# Varying a nanobody against Flavohemoprotein B

The target is the globin domain of Flavohemoprotein B from Dictyostelium discoideum.

Target sequence: MLSQKSIQIIKSTVPLLEKYGVEITSLFYKNMFEAQPQFLNIFNHSNQRNQKQPVALANTILQSAIHIEKLNEINLMPIVHKHVALGITPEMYPIVGAHLLGAMKTVMQDEATPEIMAAWTEAYRAVAQAFMDAEE

Starting nanobody, numbered sequentially along the chain: EVQLVESGGGLVQPGGSLTLSCAASGFTYSVFVSAWYRQAPGKKRELVAGISGSGRTSYMDSVKGRFTISRDNAKNSVYLQMNSLRAEDTAVYYCARLYLGPSYRSLELHWGQGTLVTVSS

Predicted complex (target, then binder):
């Protein structure tokens, strides 16, 4: 469960996510596939082209930050089913998180204070744990 | 317009070797991940091997030690050396390349049309 302090810090990052969100998610995908070429397995659909995943993920992160106090109220099962259908496994969530948070730190530079990074780390771990539990 | 053209498929006996090639044309962007997939009849398409822009490679477990992915950036090409071929390697092999699209707003995954590899006595 997220602390009230972390909720307030995450909500304070909304302007930064509006400014940097697509840059963060673009760098995340670049670094992730550079380090983990086997994660291309999520593209096992035969005709995928022109995927706008960085923009879509940036939007999801922004909406999650805006509504972060409702994290415990969200029904995660539709999202979990989509991730399983894409071939995302529980072992991938810590690796994905490291790349996403790393990209956030890299793009936001000095604006990604230790307090901001701690709050987002807490939020990611909570969501990832819920996903991993639901995929059992 | 991006085109990926595979070549090198064919009929080979078990234990034999083939080299698949994939040449790209029409690209102006750096390729940052290239891959080979395969699809056997009645099965899902699966990732066989990948190579990143820095040269980091990955392989599915059943091909490790037998297959080698490589690239030649000057020729805008990627290769799959397949040794010690087995009947279960029979499939259509597809080249795929992942680019970060214009203005970094999309991932662009492009596929070739495939080349058939048949491993049979």
């Amino acid at each position: 469960m997220l602390s009230q302090k972390s909720i307030q810090i995450i909500k304070s990052t909304v302007p930064l996510l509006e400014k940097y969100g697509v840059e963060i998610t673009s760098l995340f995908y670049k670094n992730m596939f550079e380090a983990q070429p086997q994660f291309l397995n999520i593209f096992n659909h035969s005709n995928q082209r022109n995927q706008k995943q960085p923009v879509a993920l940036a939007n999801t992160i922004l909406q999650s930050a805006i509504h972060i106090e409702k994290l415990n109220e969200i029904n995660l099962m539709p999202i979990v089913h989509k991730h399983v259908a894409l071939g995302i496994t529980p072992e991938m969530y810590p690796i994905v998180g490291a790349h996403l948070l790393g990209a956030m730190k890299t793009v936001m530079q000095d604006e990604a204070t230790p307090e901001i990074m701690a709050a987002w780390t807490e939020a990611y771990r909570a969501v990832a744990q819920a996903f991993m539990d639901a995929e059992e | 317009e991006v085109q990926l053209v595979e070549s090198g498929g064919g009929l080979v006996q078990p234990g034999g070797s083939l080299t698949l090639s994939c040449a790209a044309s029409g690209f102006t962007y750096s390729v940052f991940v290239s891959a080979w997939y395969r699809q056997a009849p009645g099965k899902k398409r699966e990732l066989v091997a990948g190579i990143s822009g820095s040269g980091r490679t990955s392989y599915m477990d059943s091909v490790k030690g037998r297959f080698t992915i490589s690239r030649d950036n000057a020729k805008n090409s990627v290769y799959l050396q397949m040794n010690s071929l087995r009947a279960e390697d029979t499939a259509v092999y597809y080249c795929a390349r992942l680019y970060l699209g214009p203005s970094y707003r999309s991932l662009e995954l492009h596929w070739g049309q495939g080349t058939l590899v048949t491993v049979s006595s």

All structures and binding effects here are computed rather than measured, so they may be mistaken.

## G53S and S106Q

Applied to the starting binder, G53S and S106Q yield a candidate predicted to bind more loosely. In CDR2, position 53 hydrogen-bonds to target E34 through its new side chain instead of its backbone. In CDR3, S106 rests against target Q51 and K52, whereas the longer glutamine only grazes target S26 and Q51. Poorer loop packing may be the cost, but either substitution could be responsible. The starting design remains the parent sequence.

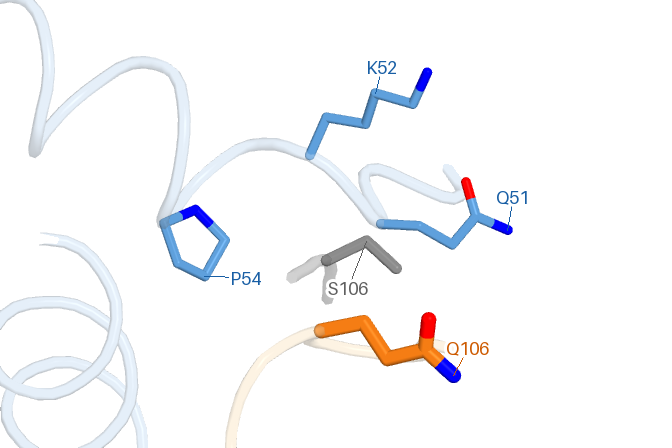
S106Q beside target Q51, K52 and P54, with the old side chain gray, the new one orange and target residues blue. These views use one predicted model apiece and draw its polar contacts as dashes; the text goes by what most predictions agree on, which may be fewer bonds.

## F32L and S54G

Modelling F32L with S54G suggests better binding. In CDR1, leucine keeps the phenylalanine's contact with target K30 and also reaches target F33. Glycine at 54 gives up a side-chain hydrogen bond to target E34 but retains the backbone one. Binder V33 and S52 now meet target P37, so the smaller residues may let the loops settle closer. Neither substitution can be credited alone, and both enter the parent sequence.

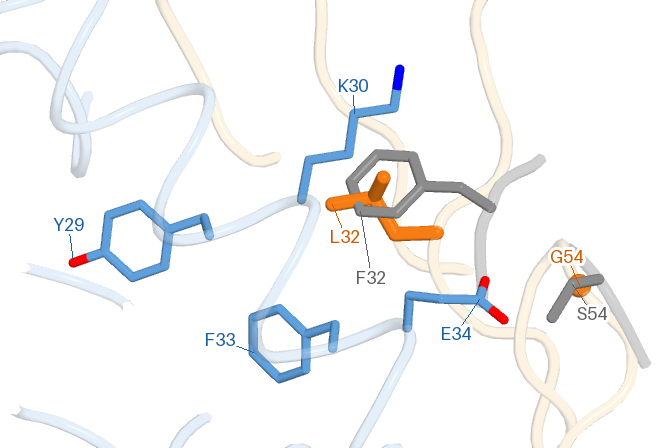
F32L and S54G with target Y29, K30, F33 and E34.

## S52Y

Predicted affinity for S52Y is severely compromised. The binder's serine hydrogen-bonds to both the backbone and side chain of target E34 and lies against target P37. With tyrosine, no reliable binding arrangement emerges, probably because the ring cannot fit where the small hydroxyl sits. The parent sequence keeps S52.

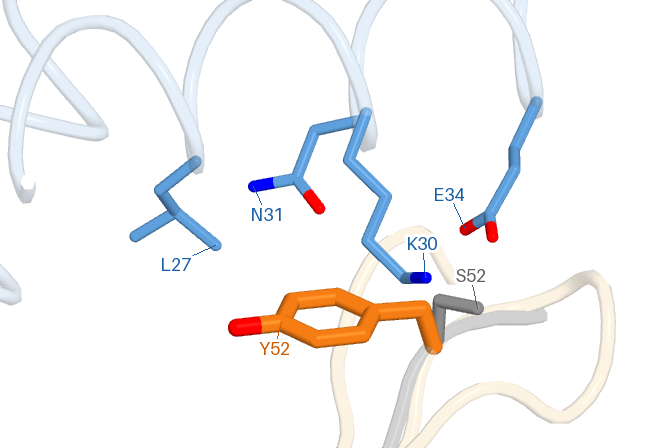
S52Y, with the old binder overlaid on the new pose, near target L27, K30, N31 and E34.

## S106N

S106N yields a candidate predicted to match the parent sequence. Asparagine trades serine's contact with target K52 for packing and a hydrogen bond with target Q51. Meanwhile, binder L107 loses its backbone bond to that same glutamine, which may cancel the gain. The substitution is not kept.

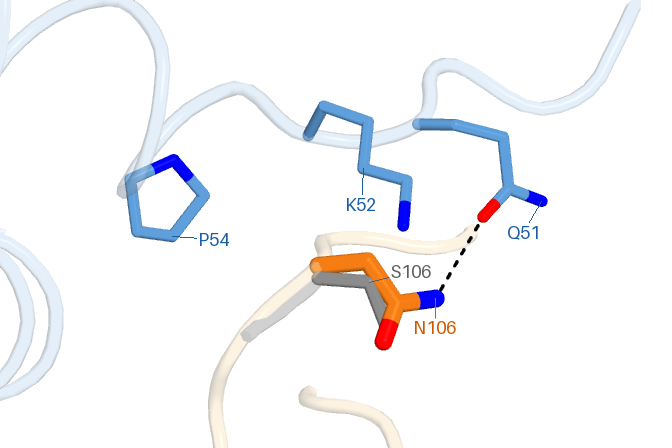
S106N with target Q51, K52 and P54.

## S106V

Calculations on S106V suggest essentially unchanged binding. Valine, which has no hydroxyl, leans on target N50 in place of K52. This CDR3 position seems to accept compact side chains whether or not they are polar. Serine stays.

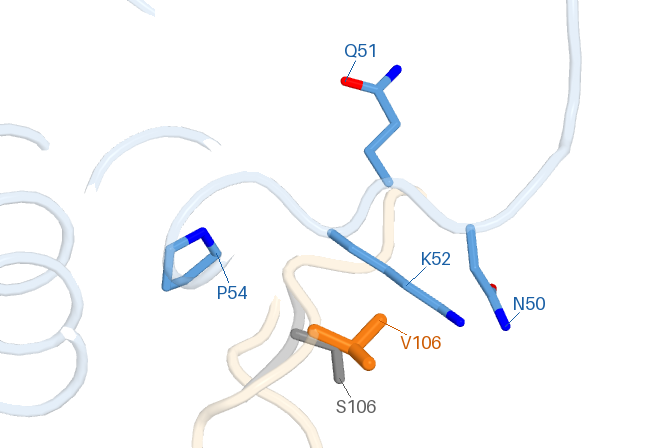
S106V among target N50, Q51, K52 and P54.

## L109F

Expected affinity for L109F is compromised. The CDR3 leucine touches target F43, and phenylalanine adds target L40. Elsewhere, however, binder S52 loses its bond to the backbone of target E34 and its contact with target P37. The larger ring may shift the binder at CDR2's expense, and the candidate is dropped.

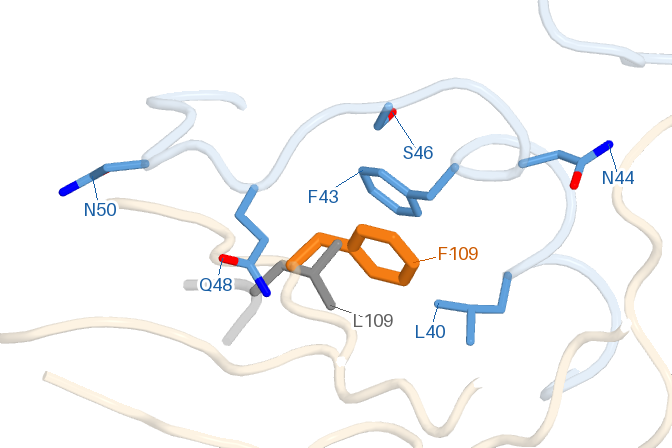
L109F with target L40, F43, N44, S46, Q48 and N50.

## V33I and Y104S

Together, V33I and Y104S give a binder computed to be about equivalent to the parent sequence. In CDR1, isoleucine covers the same hydrophobic patch as valine: target F33, P37 and L40. In CDR3, serine replaces tyrosine's packing against target S26 with a backbone hydrogen bond. The pairing could hide opposing effects, and neither substitution is carried forward.

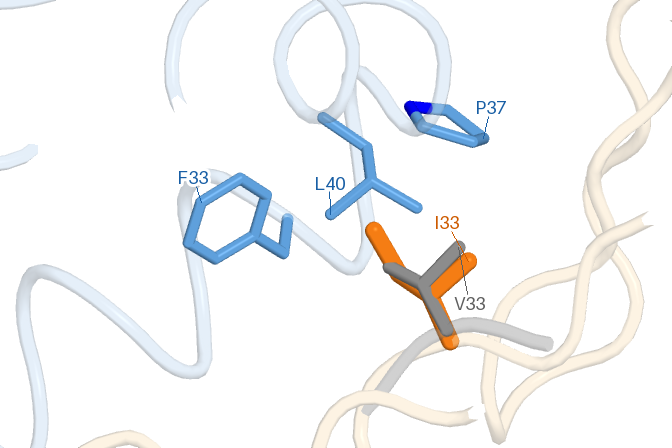
V33I against target F33, P37 and L40.

## S52L

Modelling S52L suggests far poorer binding. The candidate cannot be placed on the target with confidence. Leucine is bulkier than serine and its side chain cannot hydrogen-bond to target E34, so crowding and lost bonds are both plausible causes, as with tyrosine. S52 is retained.

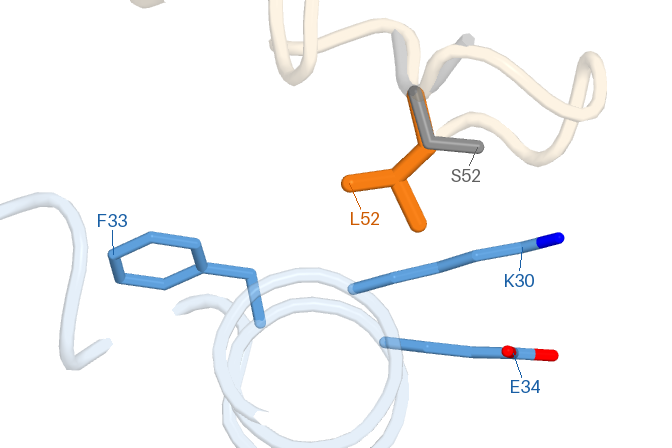
S52L, with the old binder overlaid on the new pose, near target K30, F33 and E34.

## V33Y

Predicted affinity for V33Y falls sharply. Valine nestles against target F33, P37 and L40, while tyrosine leaves the binder without a dependable docking position. The patch appears to accommodate isoleucine's extra carbon but not a large ring with a polar tip. The parent sequence keeps valine.

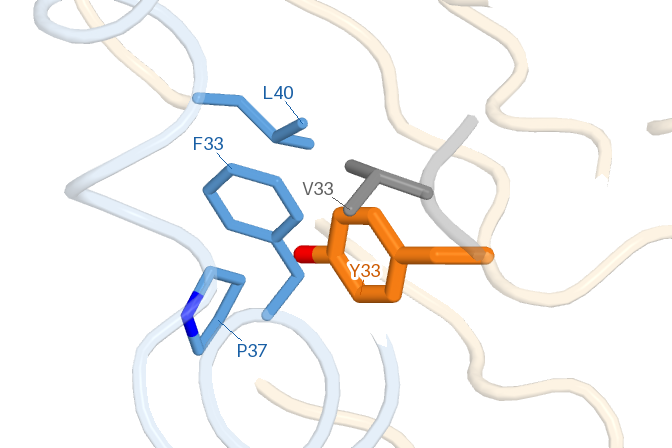
V33Y with target F33, P37 and L40.

## G53K

G53K produces a candidate expected to bind about as well as the parent sequence. Glycine and lysine both merely brush target E34. Despite the opposite charges, no salt bridge appears, perhaps because the lysine points toward solvent. Glycine stays.

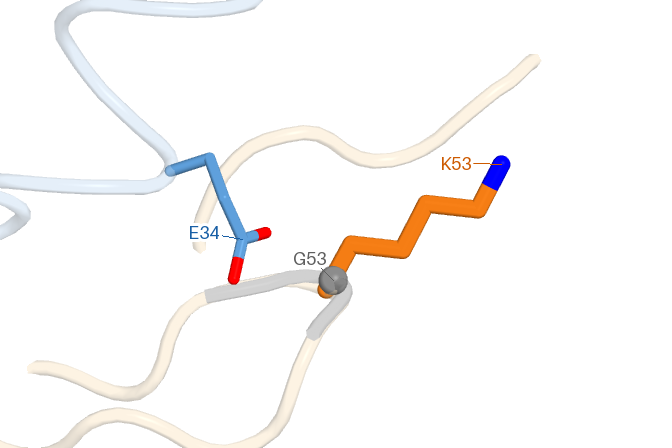
G53K beside target E34.

## R56S and H110Y

Calculations on R56S with H110Y suggest little change in binding. The CDR2 arginine lies against target A35 and P37 and hydrogen-bonds to the A35 backbone. Serine gives up these contacts and bonds to the backbone of target E34. In CDR3, tyrosine reaches target R49, where histidine has no lasting partner. Gains and losses may balance, and neither substitution is adopted.

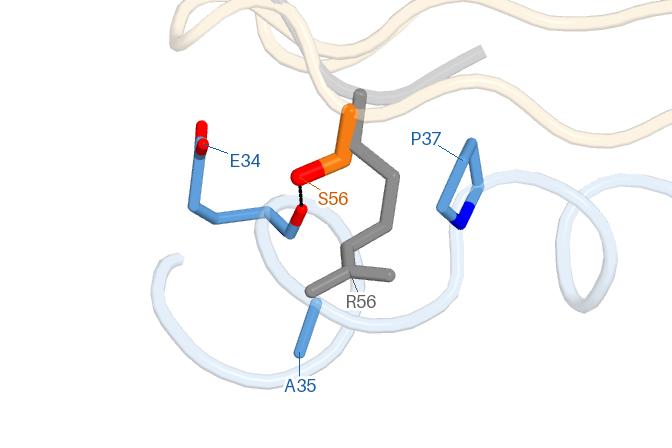
R56S with target E34, A35 and P37.

## R56W

Computed affinity for R56W is reduced. Tryptophan still touches target P37 but loses arginine's packing and hydrogen bond at target A35. Binder S52 also loses its bond to the side chain of target E34. Unlike arginine or serine, the ring makes no bond to the target's backbone here, and its bulk may disturb its neighbours. R56 remains.

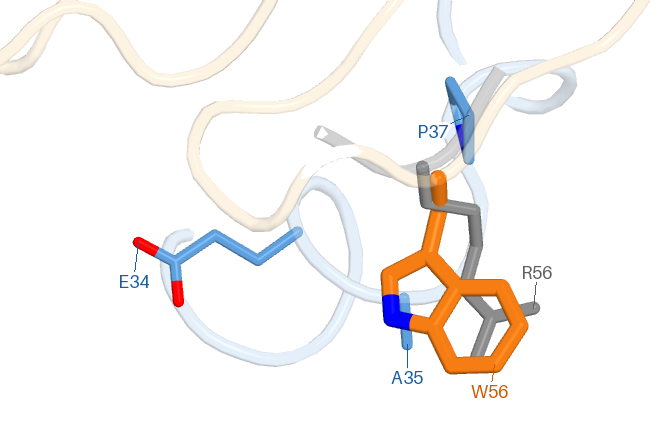
R56W beside target E34, A35 and P37.

## S30E

S30E, applied to the parent sequence, yields a binder predicted to be tighter. The CDR1 serine has no persistent contact with the target. Glutamate is longer and negatively charged, and it both packs against target K30 and forms a salt bridge with it. That pairing likely explains the gain, and E30 joins the parent sequence.

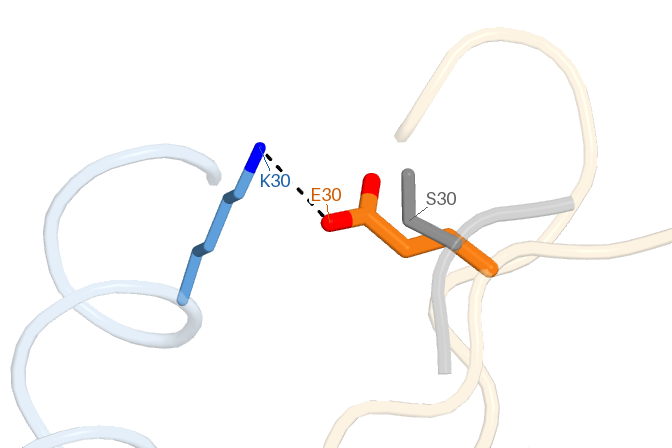
S30E with target K30.

## Y104G

Modelling Y104G points to better binding. In the parent sequence, the tyrosine only skims target V22, S26 and P54, whereas glycine makes a backbone hydrogen bond to target S26. Serine makes that bond too, with no net gain when paired with V33I, so the bond alone may not explain the result. Glycine's flexibility could help CDR3 approach the helix with less strain. The substitution is kept.

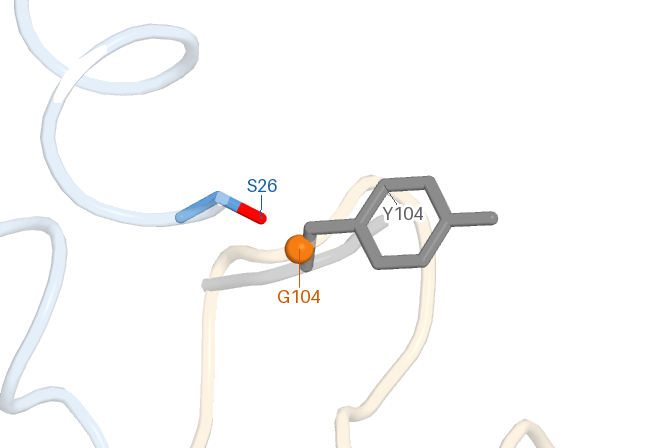
Y104G beside target S26.

## The design with S30E, F32L, S54G and Y104G

The best candidate carries these four substitutions and is predicted to bind far better than the starting nanobody, with a confidently modelled interface.

Final sequence: EVQLVESGGGLVQPGGSLTLSCAASGFTYEVLVSAWYRQAPGKKRELVAGISGGGRTSYMDSVKGRFTISRDNAKNSVYLQMNSLRAEDTAVYYCARLYLGPSGRSLELHWGQGTLVTVSS

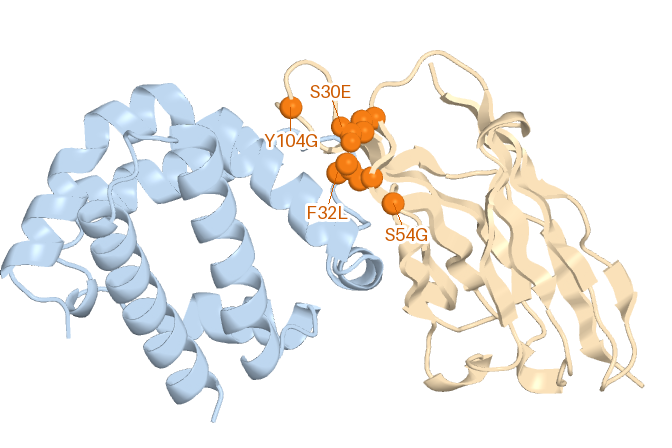
The whole final complex, with the target pale blue, the binder pale orange and side chains that differ from the start as orange spheres.

## What this target wants from a binder

The predictions favor modest aliphatic side chains over the target's hydrophobic surface of F33, P37, L40 and F43. Binder L32, V33, L98, L107 and L109 supply them.

Around that surface, they favor well-placed polar groups. Binder S52 and the G54 backbone hold target E34, binder R56 bonds to the backbone of target A35, and a glutamate at binder position 30 pairs with target K30. Glycine at binder position 104 suits the approach to target S26, while binder positions 53 and 106 tolerate some variation without benefit.

The main thing to avoid is extra bulk where the fit is already close. Tyrosine or leucine at binder position 52 and tyrosine at 33 carry the largest predicted penalties, and tryptophan at 56 and phenylalanine at 109 are also disfavored.